Substitutions in a minibinder against a gelsolin-like protein

The target was a gelsolin-like domain-containing protein from Neocallimastigaceae.

Target sequence: MESVTNYNEININNPSENNELKLNFVKPKINIYNHTEIFNDTDIIYYKIMILTDSVFVWIGSELVNERNNITHLNNLAMSMKTKFSPIPIVTTLLGNTLEEISEHMSSRLSTKYFKQVYVSYNINSNNPDISVFAERSLVKFLKTIL

Starting binder sequence: MSAEEIQREEDLEFLERIYNVLARTLERFERELEELEEELRRMERRRGERGEEEREELEILREILENLSEFIRALKEVIKGIEEIIEELKRRRS

All structures and outcomes here were computed, so they are plausible predictions that no experiment has verified.

The Gln7Met + Ala74Leu variant showed poorer predicted binding than the starting design. In binder helix 1, position 7 traded target Thr5 for Ile32. In helix 2, Leu74 kept target Met81 and added Gln117. The pose shifted, however, pulling binder Val78 and Ile82 off target Phe57 and breaking binder Asp11's hydrogen bond to Tyr7. These losses probably outweighed the new packing.

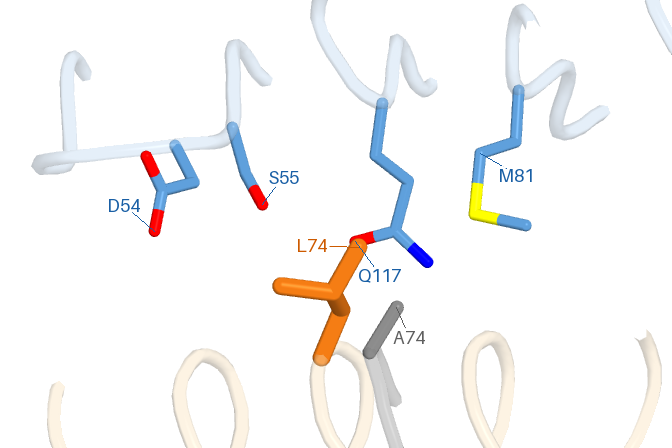
Ala74Leu near target Met81 and Gln117, with the old side chain gray, the new one orange and target residues blue. The close-ups each come from a single predicted structure, whose polar contacts are dashed; the text follows the consensus of the predictions, so the two can differ.

Against the current lead, still the starting design, Glu63Val + Glu88Asp was predicted to make a poorer binder. Both substitutions shortened helix 2 side chains. Position 63 lost target Phe85, and position 88 exchanged target Pro28 and Ile30 for Ile10. Glutamate can pack through its methylene groups, so its reach may have mattered.

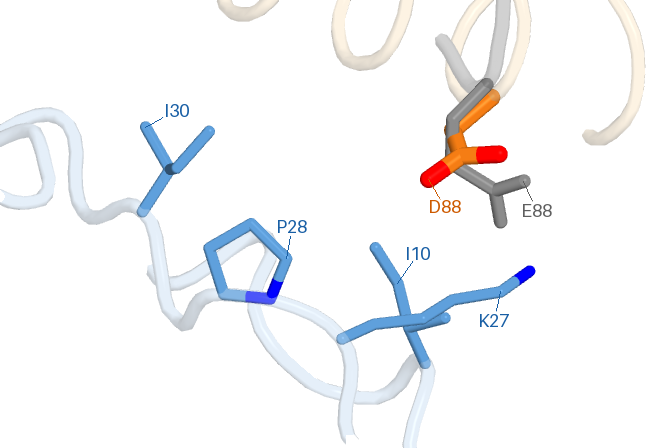
Glu88Asp with target Ile10, Pro28 and Ile30.

Seemingly, the Asp11Ala + Arg17Gln variant's predicted affinity was far lower than the current lead's. In helix 1, Asp11 had hydrogen-bonded to target Tyr7 and Asn34, and Arg17 to the backbone of target Thr72. The variant had no reliable placement on the target. Alanine cannot make aspartate's side-chain bonds, which was one likely cost.

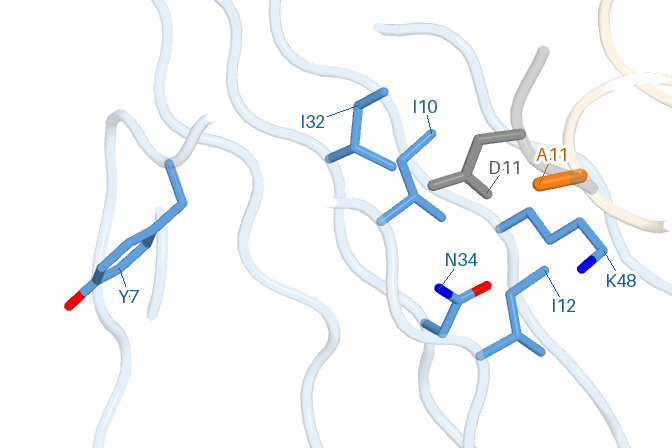
Asp11Ala with target Tyr7, Ile32, Asn34 and Lys48.

Val21Thr + Leu89Glu was expected to weaken the complex greatly. Val21 in helix 1 had rested against target Leu94 and Leu95, and Leu89 in helix 2 against target Tyr7 and Ile30. No convincing complex emerged, perhaps because a hydroxyl and a charge are costly to bury against hydrophobic surfaces.

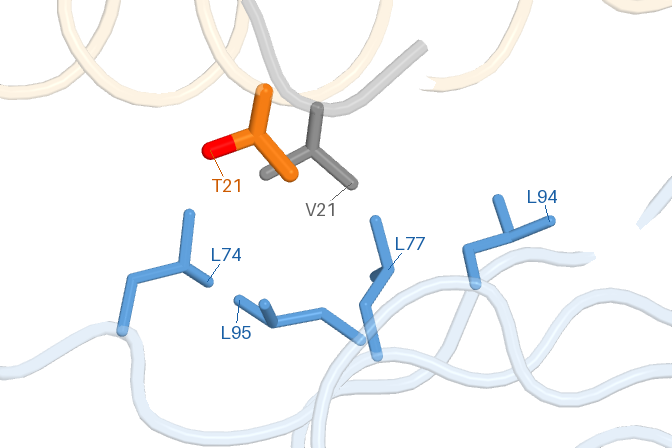
Val21Thr with target Leu94 and Leu95.

The Val21Trp + Arg92His variant showed far poorer predicted binding. Tryptophan may have crowded the target leucines that valine had touched, while histidine may have been too short for the hydrogen bond from Arg92, late in helix 2, to the target Tyr7 backbone. The pose was too uncertain to check either idea.

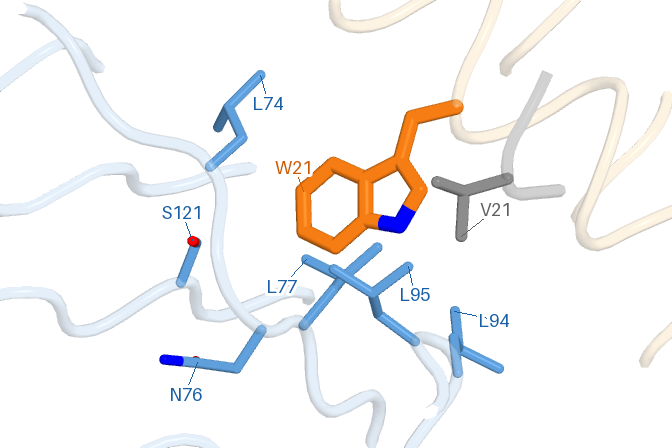
Val21Trp with target Leu74, Leu77, Leu94 and Leu95.

Relative to the current lead, Phe14Trp + Arg17Gln was predicted to make a better binder. In helix 1, Trp14 kept phenylalanine's contacts with target Lys48 and Trp59 and added Ile49 and Met50, apparently filling the site more fully. Gln17 packed against target Leu74 and hydrogen-bonded to its backbone, replacing arginine's bond to Thr72. The pair became the current lead. Since Arg17Gln was tolerated here, Asp11Ala probably caused the earlier large loss.

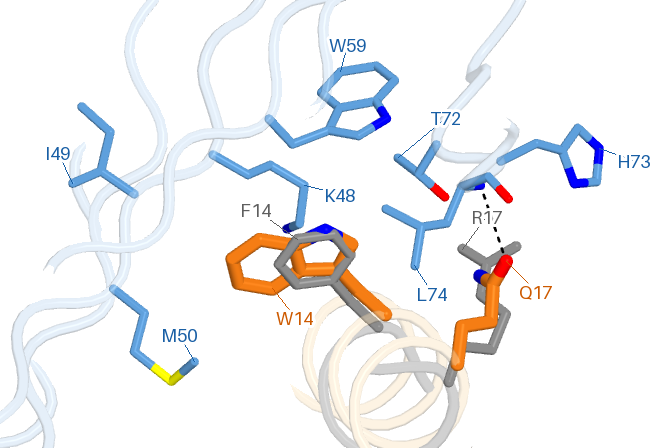
Phe14Trp and Arg17Gln with target Lys48, Met50, Trp59 and Leu74.

The computed affinity of the Glu63Asp + Arg92Glu variant was lower than the current lead's. Both helix 2 positions disengaged. Asp63, like valine before it, failed to hold target Phe85, and Glu92 could not donate arginine's hydrogen bond to the target Tyr7 backbone.

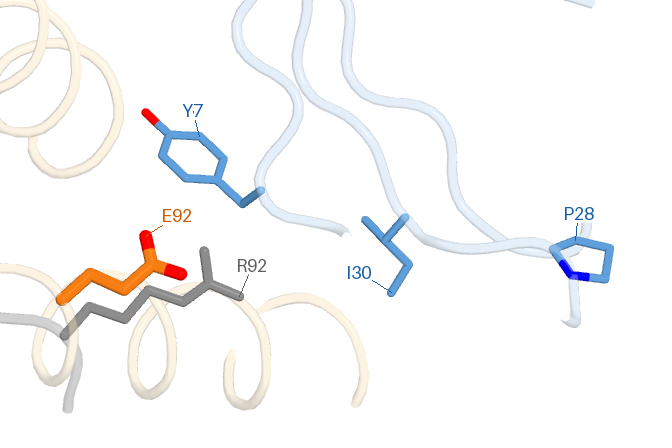
Arg92Glu with target Tyr7, Pro28 and Ile30.

Asp11Tyr + Glu70Arg was expected to destabilize the complex severely. In the current lead, Asp11 added a salt bridge with target Lys48 to its hydrogen bonds, whereas Glu70 in helix 2 only grazed target Met81 through Lys84. No dependable pose remained. A bulky, neutral ring probably disrupted the polar network, though arginine near target lysines may also have hurt.

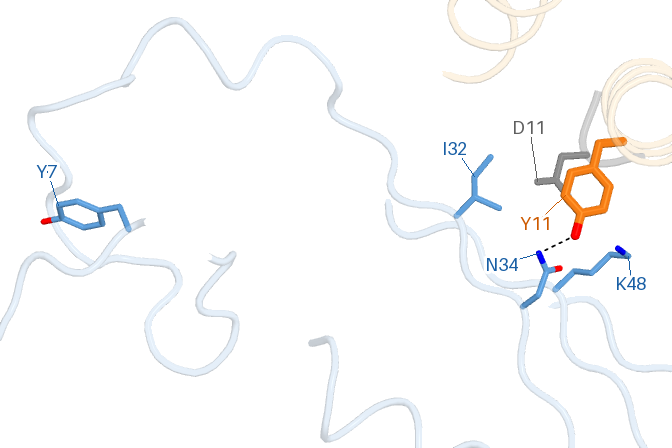
Asp11Tyr with target Tyr7, Asn34 and Lys48.

The Val21Ile + Leu22Tyr variant showed much poorer modelled binding. These helix 1 neighbors had contacted target Leu95 and Phe57, respectively. With both enlarged, the binder found no clear position, suggesting little spare room at one or both sites.

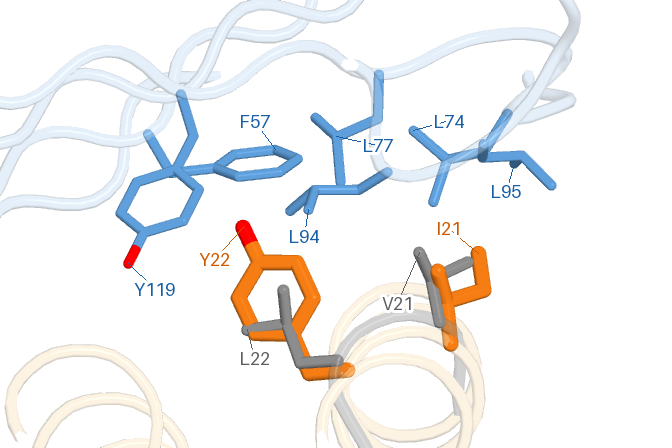
Val21Ile and Leu22Tyr with target Phe57, Leu94 and Leu95.

Against the current lead, Gln17Leu + Glu88Asp was predicted to make a far poorer binder. Leu17 lacked the amide that had bonded to the target Leu74 backbone and scarcely reached that residue, while Asp88 let go of target Ile30. Despite new packing elsewhere, binder Asp11 lost its bond to Asn34, and binder Val78 and Ile82 left Phe57, so the damage seemed to spread.

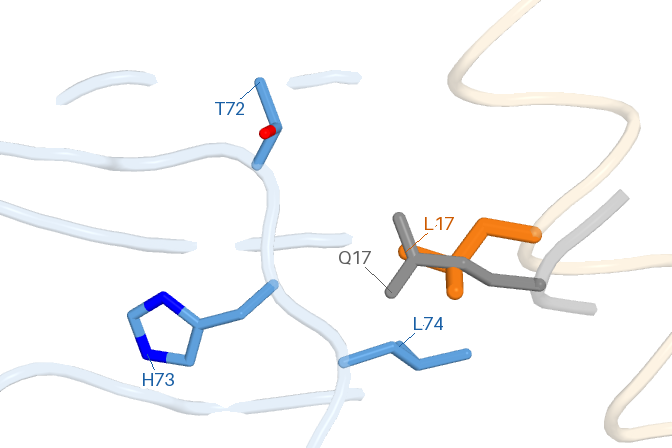
Gln17Leu with target Thr72, His73 and Leu74.

The Arg73Ala + Leu75Trp variant's predicted affinity was far below the current lead's. Both original helix 2 residues had made only marginal contact. Ala73 made no lasting contact, while Trp75 packed against target Met79 and Leu94. The ring may have wedged the partners apart, since binder Asp11 lost its bond to Asn34, binder Glu63 left Phe85, and binder Glu66 lost a salt bridge with Lys84.

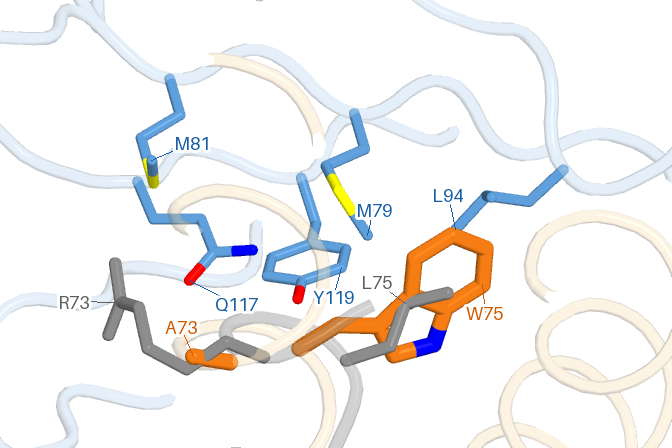
Arg73Ala and Leu75Trp with target Met79, Met81 and Leu94.

Asn67Ser + Phe71Leu was expected to strengthen the complex. In helix 2, Ser67 kept target Phe85 and Leu71 kept target Met79 and Met81, but both gave up Ile90, and Leu71 also lost Thr92. These local contacts did not explain the gain. Smaller side chains may have let the binder settle, as its Arg8 reached target Tyr7 and its Arg91 formed a salt bridge with target Glu20. This variant became the current lead.

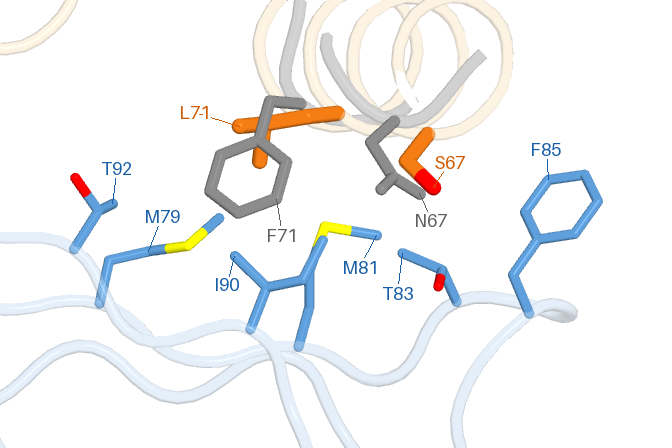
Asn67Ser and Phe71Leu with target Met79, Met81, Phe85 and Ile90.

The Val21Met + Glu63Leu variant showed far poorer predicted binding. Leu63 preserved the contact with target Phe85. Met21 kept target Leu95 but traded Leu94 for Leu74 and Leu77, and binder Gln17 lost both its bond and its packing with Leu74. The longer methionine plausibly displaced this helix 1 neighbor.

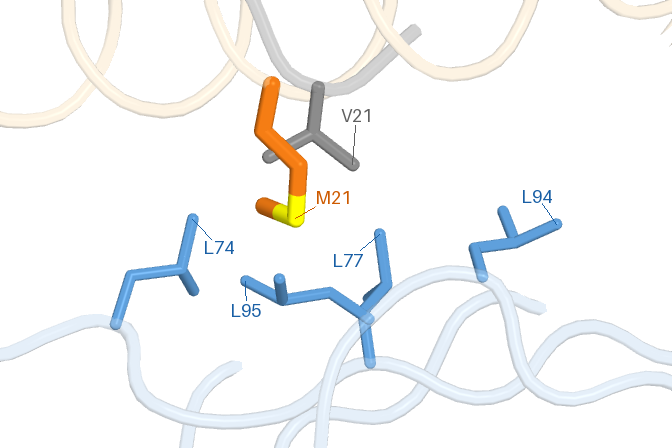
Val21Met with target Leu74, Leu77, Leu94 and Leu95.

Compared with the current lead, Gln7Met + Asp11Asn was predicted to make a poorer binder. Position 7 moved from target Asn34 to Tyr7. Asn11 still packed against target Tyr7 and Ile32, but lost the hydrogen bonds to Tyr7 and Asn34, and the Lys48 salt bridge became a hydrogen bond. Aspartate's charge therefore seemed to matter along with its shape.

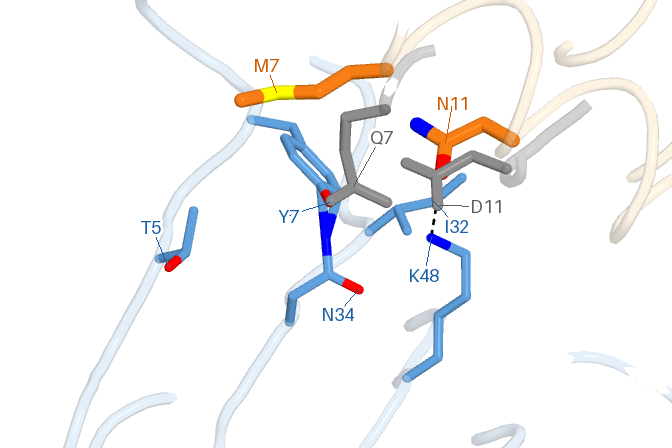
Gln7Met and Asp11Asn with target Tyr7, Asn34 and Lys48.

Seemingly, the computed affinity of the Arg8Asp + Ala74Leu variant was far lower than the current lead's. In helix 1, Asp8 lost arginine's contact with target Tyr7, while Leu74, like alanine, touched only target Met81. Binder Asp11 lost its bonds to Tyr7 and Asn34. A second negative charge nearby may have disturbed it, or the added bulk at 74 may have tilted the binder.

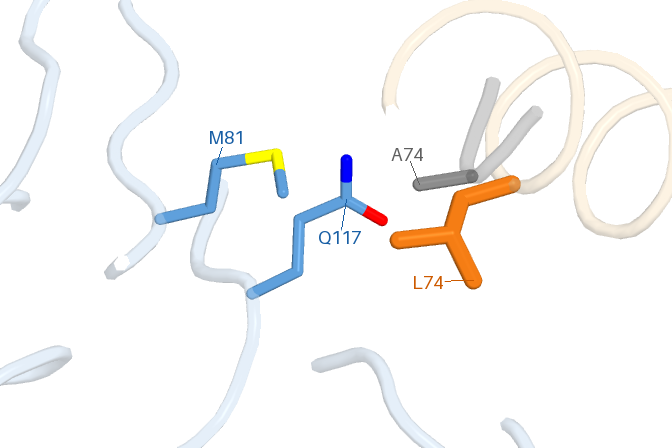
Ala74Leu with target Met81 and Gln117.

Gln7Leu + Asp11Tyr was expected to weaken the complex greatly. It removed the glutamine touching target Asn34 and the aspartate linking target Tyr7, Asn34 and Lys48. As with the earlier tyrosine at 11, no trustworthy pose resulted, again suggesting that this site needed a small acidic residue.

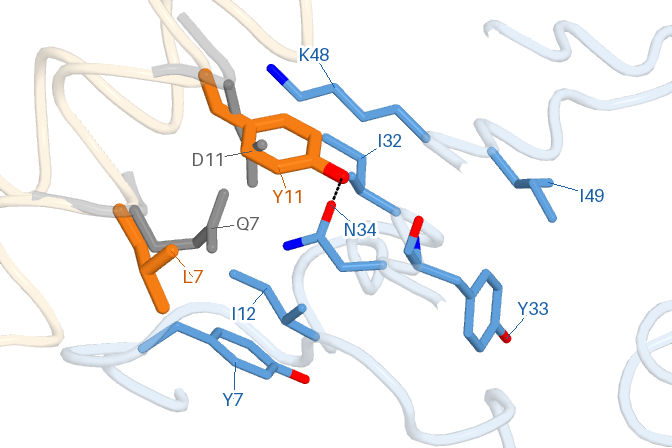
Gln7Leu and Asp11Tyr with target Tyr7, Asn34 and Lys48.

The Thr25Ser + Glu77Gln variant showed better predicted binding. In helix 1, Thr25 had merely brushed target Leu94, whereas Ser25 hydrogen-bonded to its backbone, and binder Phe29 gained packing against the same leucine. In helix 2, Gln77 made no steady contact but removed a negative charge close to target Asp54. Either the new bond or the relieved repulsion could have helped, and both substitutions were kept.

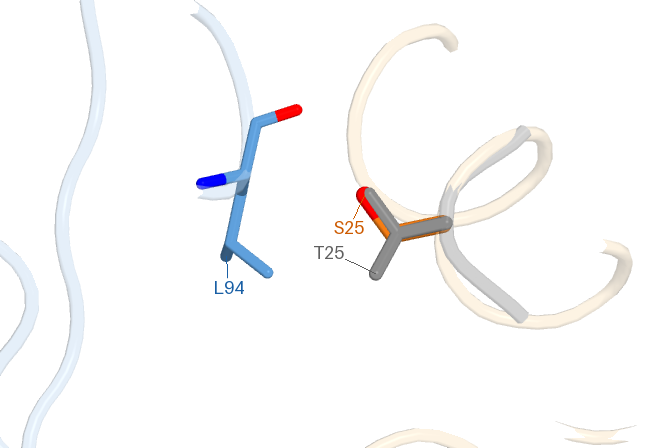
Thr25Ser with target Leu94.

The best design overall carried Phe14Trp + Arg17Gln + Thr25Ser + Asn67Ser + Phe71Leu + Glu77Gln. It had a confidently modelled interface and was predicted to bind far better than the starting design.

Final binder sequence: MSAEEIQREEDLEWLEQIYNVLARSLERFERELEELEEELRRMERRRGERGEEEREELEILREILESLSELIRALKQVIKGIEEIIEELKRRRS

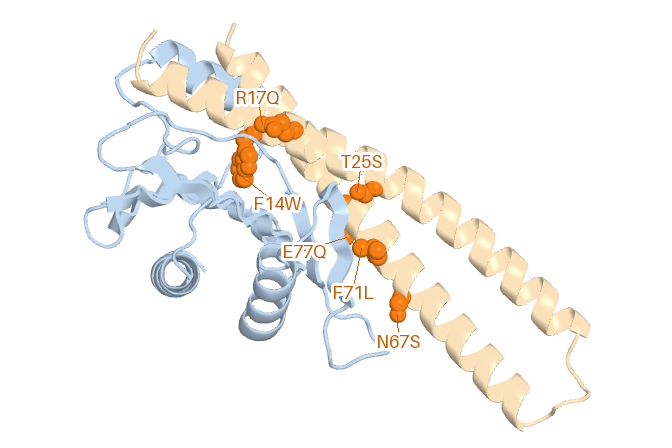
The final complex, with the target pale blue, the binder pale orange and side chains that differ from the start as orange spheres.

The predictions favored a closely fitted hydrophobic center. Binder Trp14 lay against target Lys48, Ile49, Met50 and Trp59, while binder Ile18, Leu22, Val78 and Ile82 covered Phe57. Binder Val21 met Leu94 and Leu95, and binder Leu71 and Ala74 met Met81. Around this center they favored an aspartate at 11 for target Tyr7, Asn34 and Lys48, and backbone hydrogen bonds from binder Gln17, Ser25 and Arg92. They also favored the reach of binder Arg8, Glu63 and Glu88, a small residue at 67 and a neutral one at 77.

The predictions disfavored replacing binder Asp11 or Val21, adding bulk at 22, 74 or 75, shortening the glutamates at 63 and 88, and putting an acid at 8, 89 or 92. Every substitution was tested with a partner, so these preferences remain inferences, best supported where several variants agreed, as at 11 and 21.